Interviewer: How does a binder cover exposed hydrophobic side chains while satisfying the backbone groups and charges around them? That is the problem this site on a metalloprotease poses for an 89-residue minibinder.

The target sequence: MRIQVSRTGGFAGIARDGEVETSGRADASEWEALAEAAVGASPGGRPAGVPDGFRYRITVGDRTVDCADPRLTEAQRTLISRVLKEGA

The starting binder: SRILRLVEEIYQEMVADGHKNGGLVEDVQFFVRFVREAVRTGSPVLFRGARPLLLPMIRSVRAELPDFKDPGAAERVRQKLDELERLLN

Designer: Every structure and outcome here comes from computation, with no measured affinity behind it. At the start, the binder's second and third helices meet a target loop carrying F11, A12 and I14. Nearby, binder E26 forms salt bridges with target R7 and R16, and binder R59 with target D52.

Interviewer: Each candidate mutates the best binder so far, the incumbent. What does L24→K/D27→N do?

Designer: The predicted effect is strongly negative. In helix 2, L24 rests against target F11, while D27 hydrogen-bonds to the backbone of target F11 and A12. The candidate has no reliable pose. Placing charge beside a ring or neutralizing the aspartate could each be responsible.

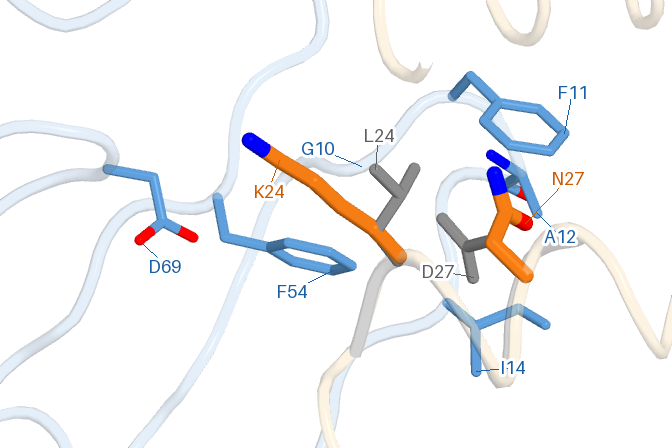
L24→K/D27→N overlaid on the incumbent's pose near target F11, A12 and F54, with old side chains gray, new ones orange and target residues blue. The close-ups each come from a single predicted structure, whose polar contacts are dashed; the text follows the consensus of the predictions, so the two can differ.

Interviewer: And P56→D, in helix 3?

Designer: It has a large negative predicted effect. The proline only grazes target F11 and D52, and with aspartate the binder cannot be placed confidently. Repulsion from target D52 is a plausible cause.

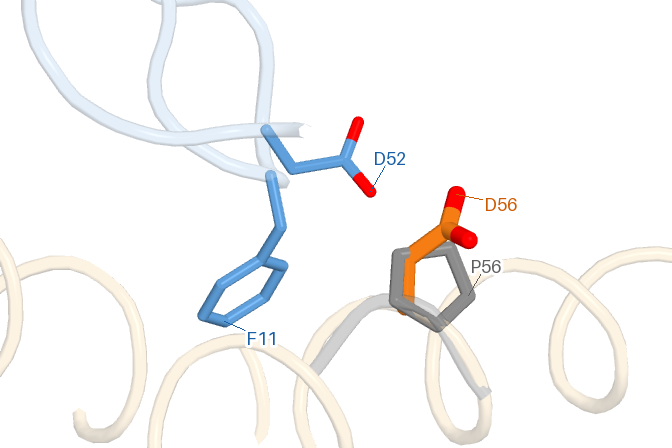
P56→D superimposed on the incumbent's pose beside target F11 and D52.

Interviewer: What about A63→R?

Designer: The predicted effect is positive, making this the incumbent. Alanine has no lasting contact from this spot in helix 3, whereas arginine lies against target V50 and hydrogen-bonds to the backbone of target P51. Its length and polar tip apparently extend the interface.

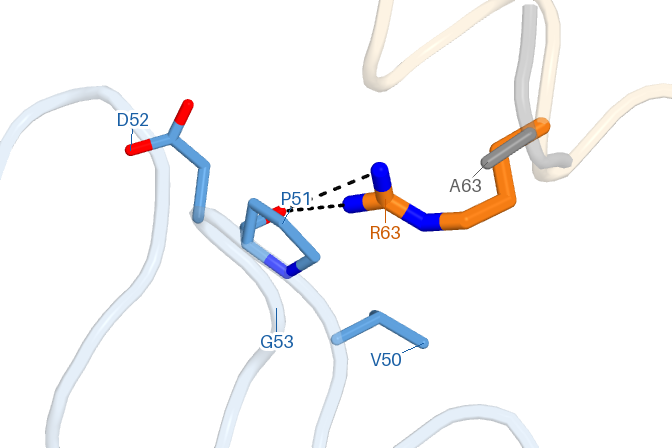
A63→R with target V50, P51 and D52.

Interviewer: How does F30→D/L53→H fare?

Designer: The prediction is sharply negative. F30 in helix 2 covers target A12 and I14, and L53 in helix 3 brushes target F11. No dependable pose remains. Both mutations add polarity beside hydrophobic groups, but their shares of the loss are unknown.

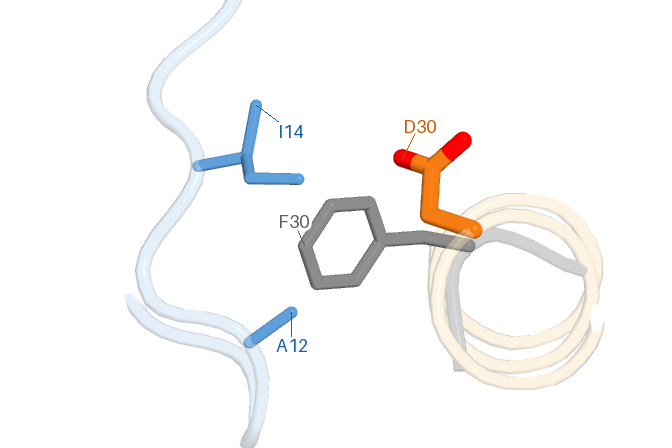
F30→D overlaid on the incumbent's pose beside target A12 and I14.

Interviewer: What comes of G23→Y/D27→V?

Designer: A strongly negative predicted effect, with the binder's placement uncertain. G23 in helix 2 sits just within reach of target R7 and F54, so tyrosine might crowd them. Valine, meanwhile, cannot reproduce the hydrogen bonds of binder D27. Either could matter.

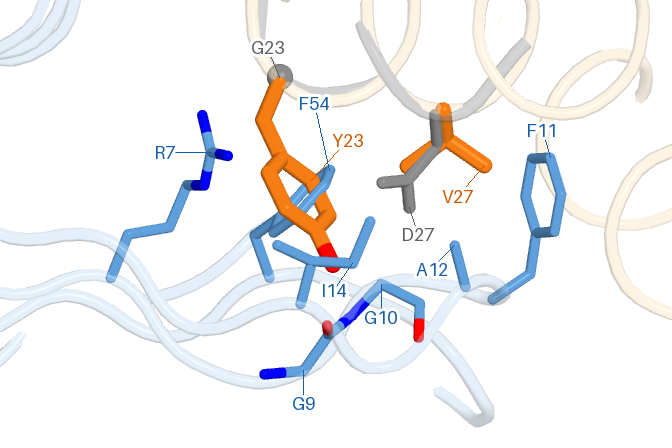
G23→Y/D27→V set on the incumbent's pose near target R7, F11, A12 and F54.

Interviewer: And F30→I/E64→R?

Designer: Heavily negative in the prediction. Isoleucine keeps a hydrophobic group for target A12 and I14, and arginine replaces a helix 3 acid lying near target D69. Both sound reasonable, so the old contacts do not explain the result, and there is no trustworthy new pose.

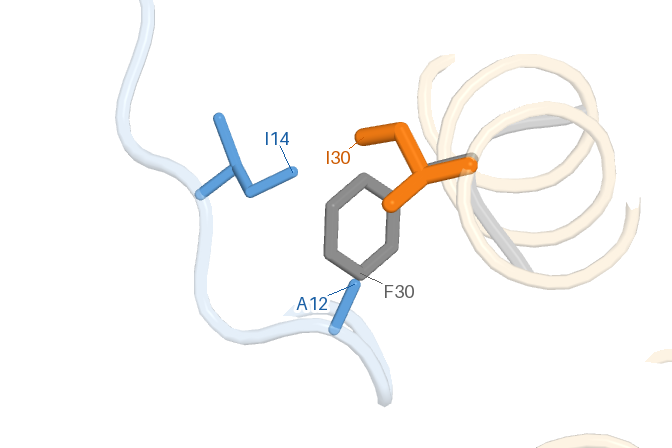
F30→I superimposed on the incumbent's pose by target A12 and I14.

Interviewer: What does D27→W do alone?

Designer: Its predicted effect is severely negative, and no convincing complex emerges. Aspartate fits against target F11, A12 and F54 while bonding to the loop backbone. Tryptophan is much larger and lacks the oxygens that accept such bonds, which probably spoils that fit.

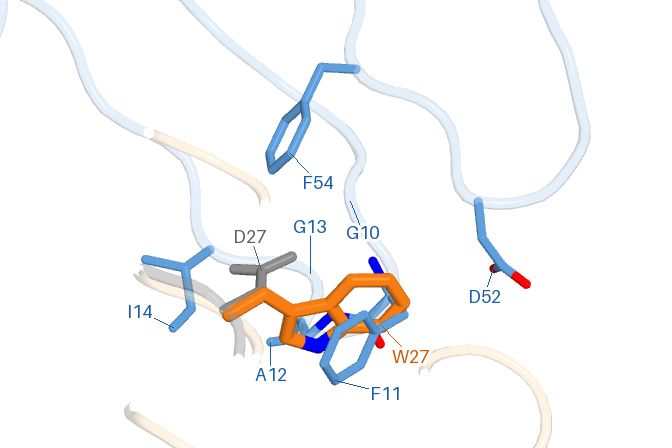
D27→W overlaid on the incumbent's pose among target F11, A12 and F54.

Interviewer: How about R63→W?

Designer: The predicted effect is negative, so arginine stays. Tryptophan still touches target V50 but gives up the hydrogen bond to target P51, suggesting that bulk alone does not replace what arginine offers.

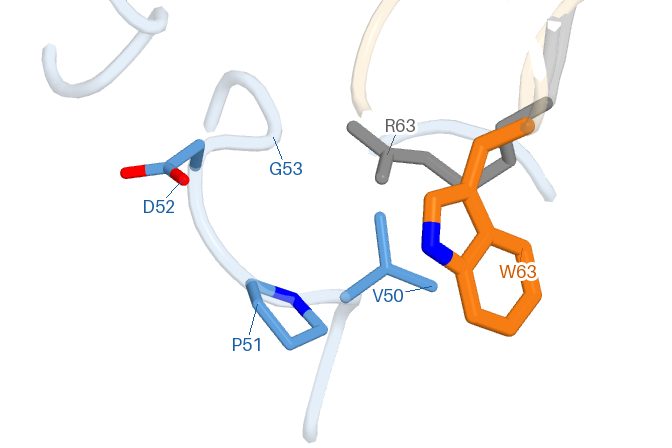
R63→W beside target V50 and P51.

Interviewer: And D27→Y?

Designer: That comes out strongly negative, without a credible pose. Tyrosine can hydrogen-bond, but its hydroxyl probably lies too far out to meet the backbone of target F11 and A12 as aspartate does.

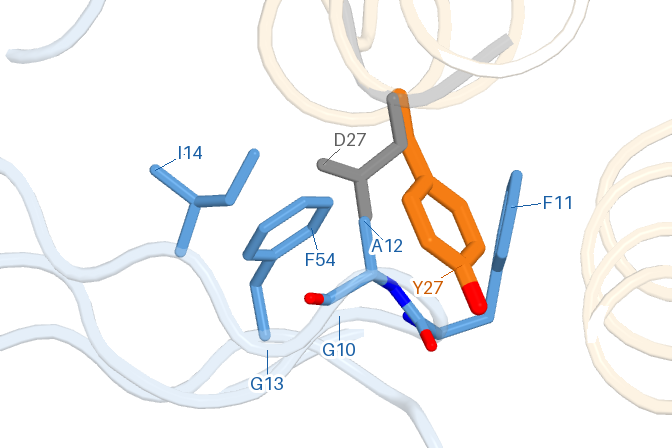
D27→Y set on the incumbent's pose near target F11, A12 and F54.

Interviewer: What happens with N21→D/V28→A?

Designer: The pair has a large negative predicted effect and leaves the docking unresolved. N21, in a binder loop, hydrogen-bonds to target D69, and V28 in helix 2 contacts target F11. Aspartate could repel the first partner, while alanine could leave a gap beside the second.

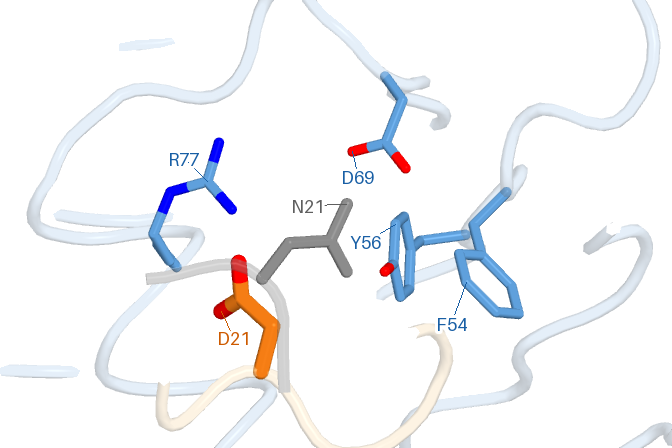
N21→D overlaid on the incumbent's pose near target F54, Y56, D69 and R77.

Interviewer: And N21→R by itself?

Designer: The prediction is strongly negative. Although opposite in charge to target D69, arginine loses the hydrogen bond and finds no stable partner. Binder E64 also ceases to sit near that acid, without rescuing the candidate. Asparagine's short reach seems to matter more than charge matching.

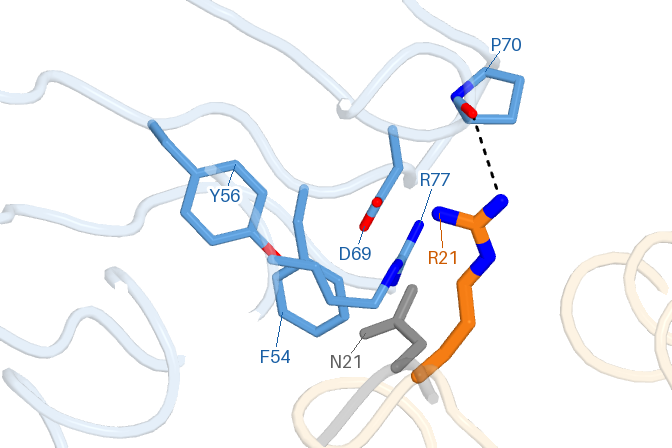
N21→R with target Y56, D69 and R77.

Interviewer: What about S60→E?

Designer: Its predicted effect is steeply negative, with no reliable placement. This small helix 3 serine lightly touches target F11 and D52. Glutamate may both crowd that space and repel the aspartate.

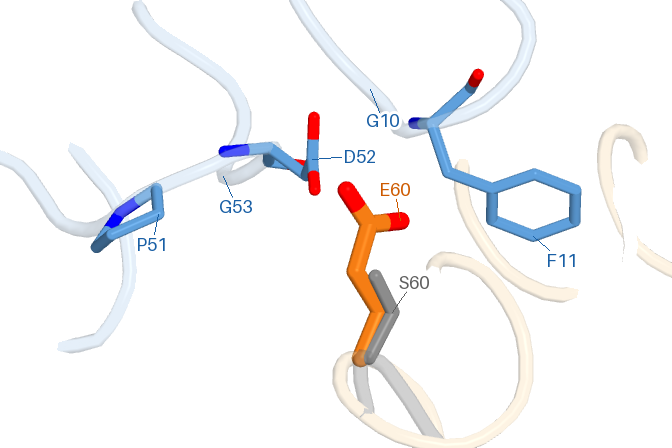
S60→E superimposed on the incumbent's pose near target G10, F11 and D52.

Interviewer: How does G23→E compare?

Designer: The predicted effect is roughly neutral, and the incumbent stays. Where glycine made little contact, glutamate meets target R7, F54 and Y56 and forms salt bridges with target R7 and R16. However, binder E26 loses its bridge to target R7, and binder D27 pairs with that arginine in place of the loop backbone. Gains and losses appear to cancel.

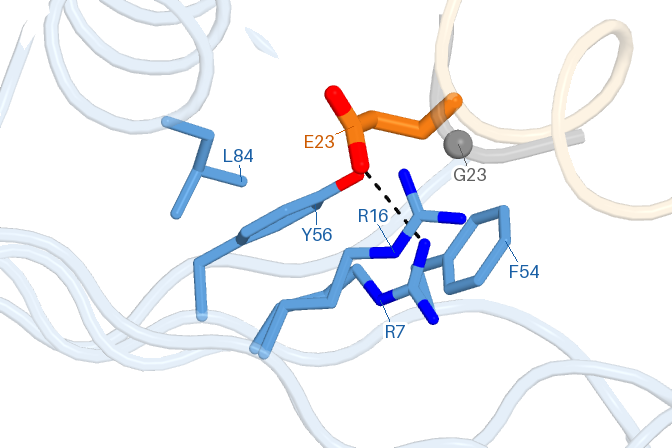
G23→E among target R7, R16, F54 and Y56.

Interviewer: And F31→A/P56→R?

Designer: Together they have a positive predicted effect, and both carry forward. Position 31 in helix 2 still touches target F11 as alanine. Arginine replaces proline's glancing contacts with a hydrogen bond to the backbone of target F11 and packing against target D52. Binder L53 also settles against target F11. Removing a ring may make room, but neither mutation can be credited separately.

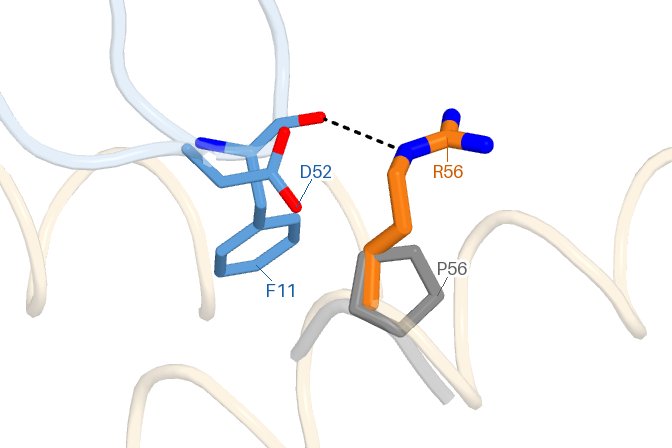
P56→R beside target F11 and D52.

Interviewer: What does D27→M give?

Designer: A strongly negative prediction and no dependable complex. Methionine is flexible, yet cannot match aspartate's bonds to the backbone of target F11 and A12. Taken with the other replacements, this points to a preference for a compact carboxylate.

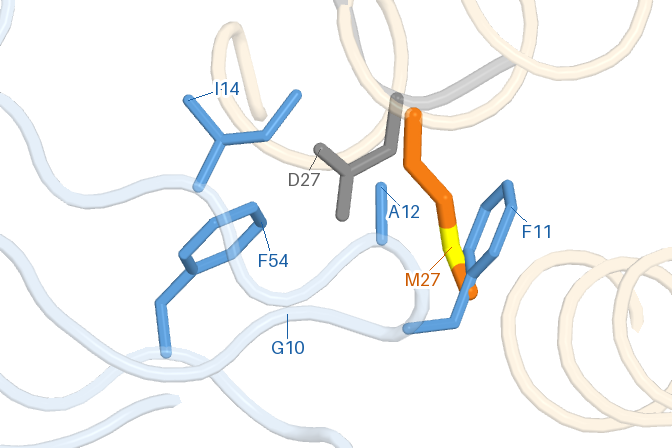
D27→M overlaid on the incumbent's pose near target F11, A12 and F54.

Interviewer: How about G22→D/R63→N?

Designer: The predicted effect is positive, so this candidate takes over. Glycine had no steady partner in helix 2, whereas aspartate hydrogen-bonds to target S81. Asparagine gives up the contacts with target V50 and P51, and binder E64 no longer lies near target D69. The new bond and eased repulsion may outweigh the loss, though the mutations are not tested apart.

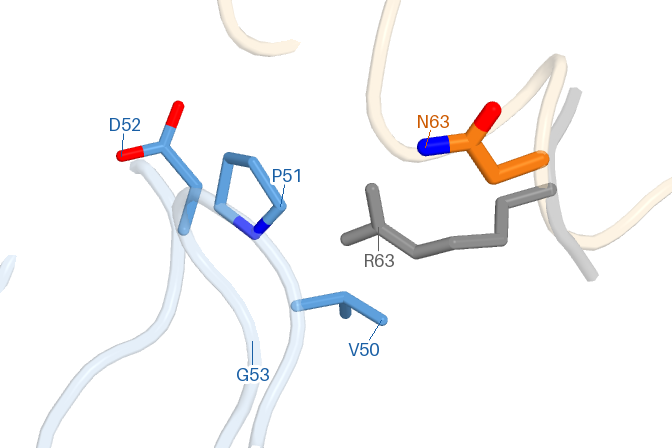
R63→N with target V50 and P51.

Interviewer: And R59→V/S60→Y?

Designer: Strongly negative in the prediction, so neither is kept. In helix 3, valine loses the salt bridge to target D52. Tyrosine lies against target G10, F11 and D52, and binder N21 gains contact with target F54. The added packing may not repay the lost bridge, or the ring may itself fit awkwardly.

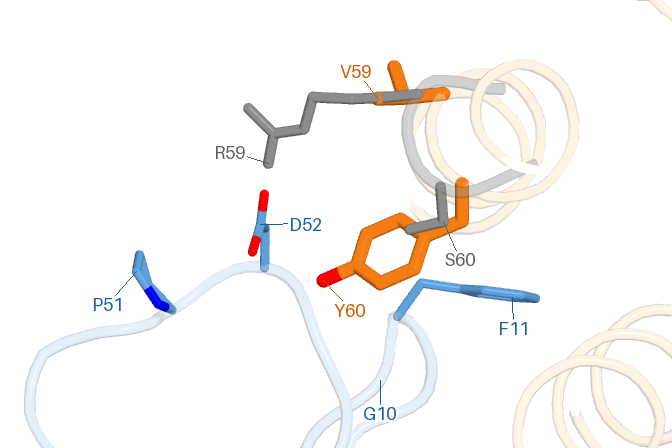
R59→V/S60→Y near target G10, F11 and D52.

Interviewer: Which design ranks highest overall?

Designer: The one carrying G22→D/F31→A/P56→R/A63→N. Its predicted effect relative to the start is strongly positive, and its interface is modelled with confidence.

Its sequence: SRILRLVEEIYQEMVADGHKNDGLVEDVQFAVRFVREAVRTGSPVLFRGARPLLLRMIRSVRNELPDFKDPGAAERVRQKLDELERLLN

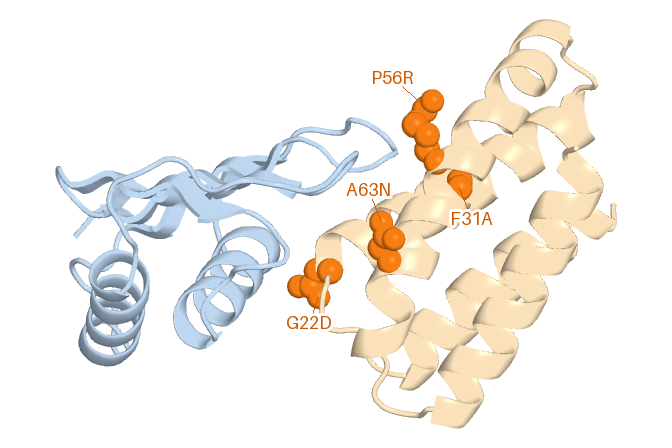
The whole final complex, with the target pale blue, the binder pale orange and side chains that differ from the start as orange spheres.

Interviewer: What does this target want from a binder?

Designer: The predictions favor a hydrophobic cradle for target F11, built from binder L24, V28, A31, L53 and M57, with binder F30 covering target A12 and I14. They also favor polar partners for that loop's backbone: a short acid at binder position 27 and, alongside alanine at 31, arginine at 56.

Around this core, the favored design pairs binder N21 with target D69, binder D22 with target S81, binder E26 with target R7 and R16, and binder R59 with target D52. Contact from binder position 63 appears dispensable in this setting.

On the binder, the predictions argue against bulky or hydrophobic replacements at 27, arginine at 21, and acids at 56 or 60. Charge at 24 or 30 also looks risky, although that evidence comes only from paired mutations.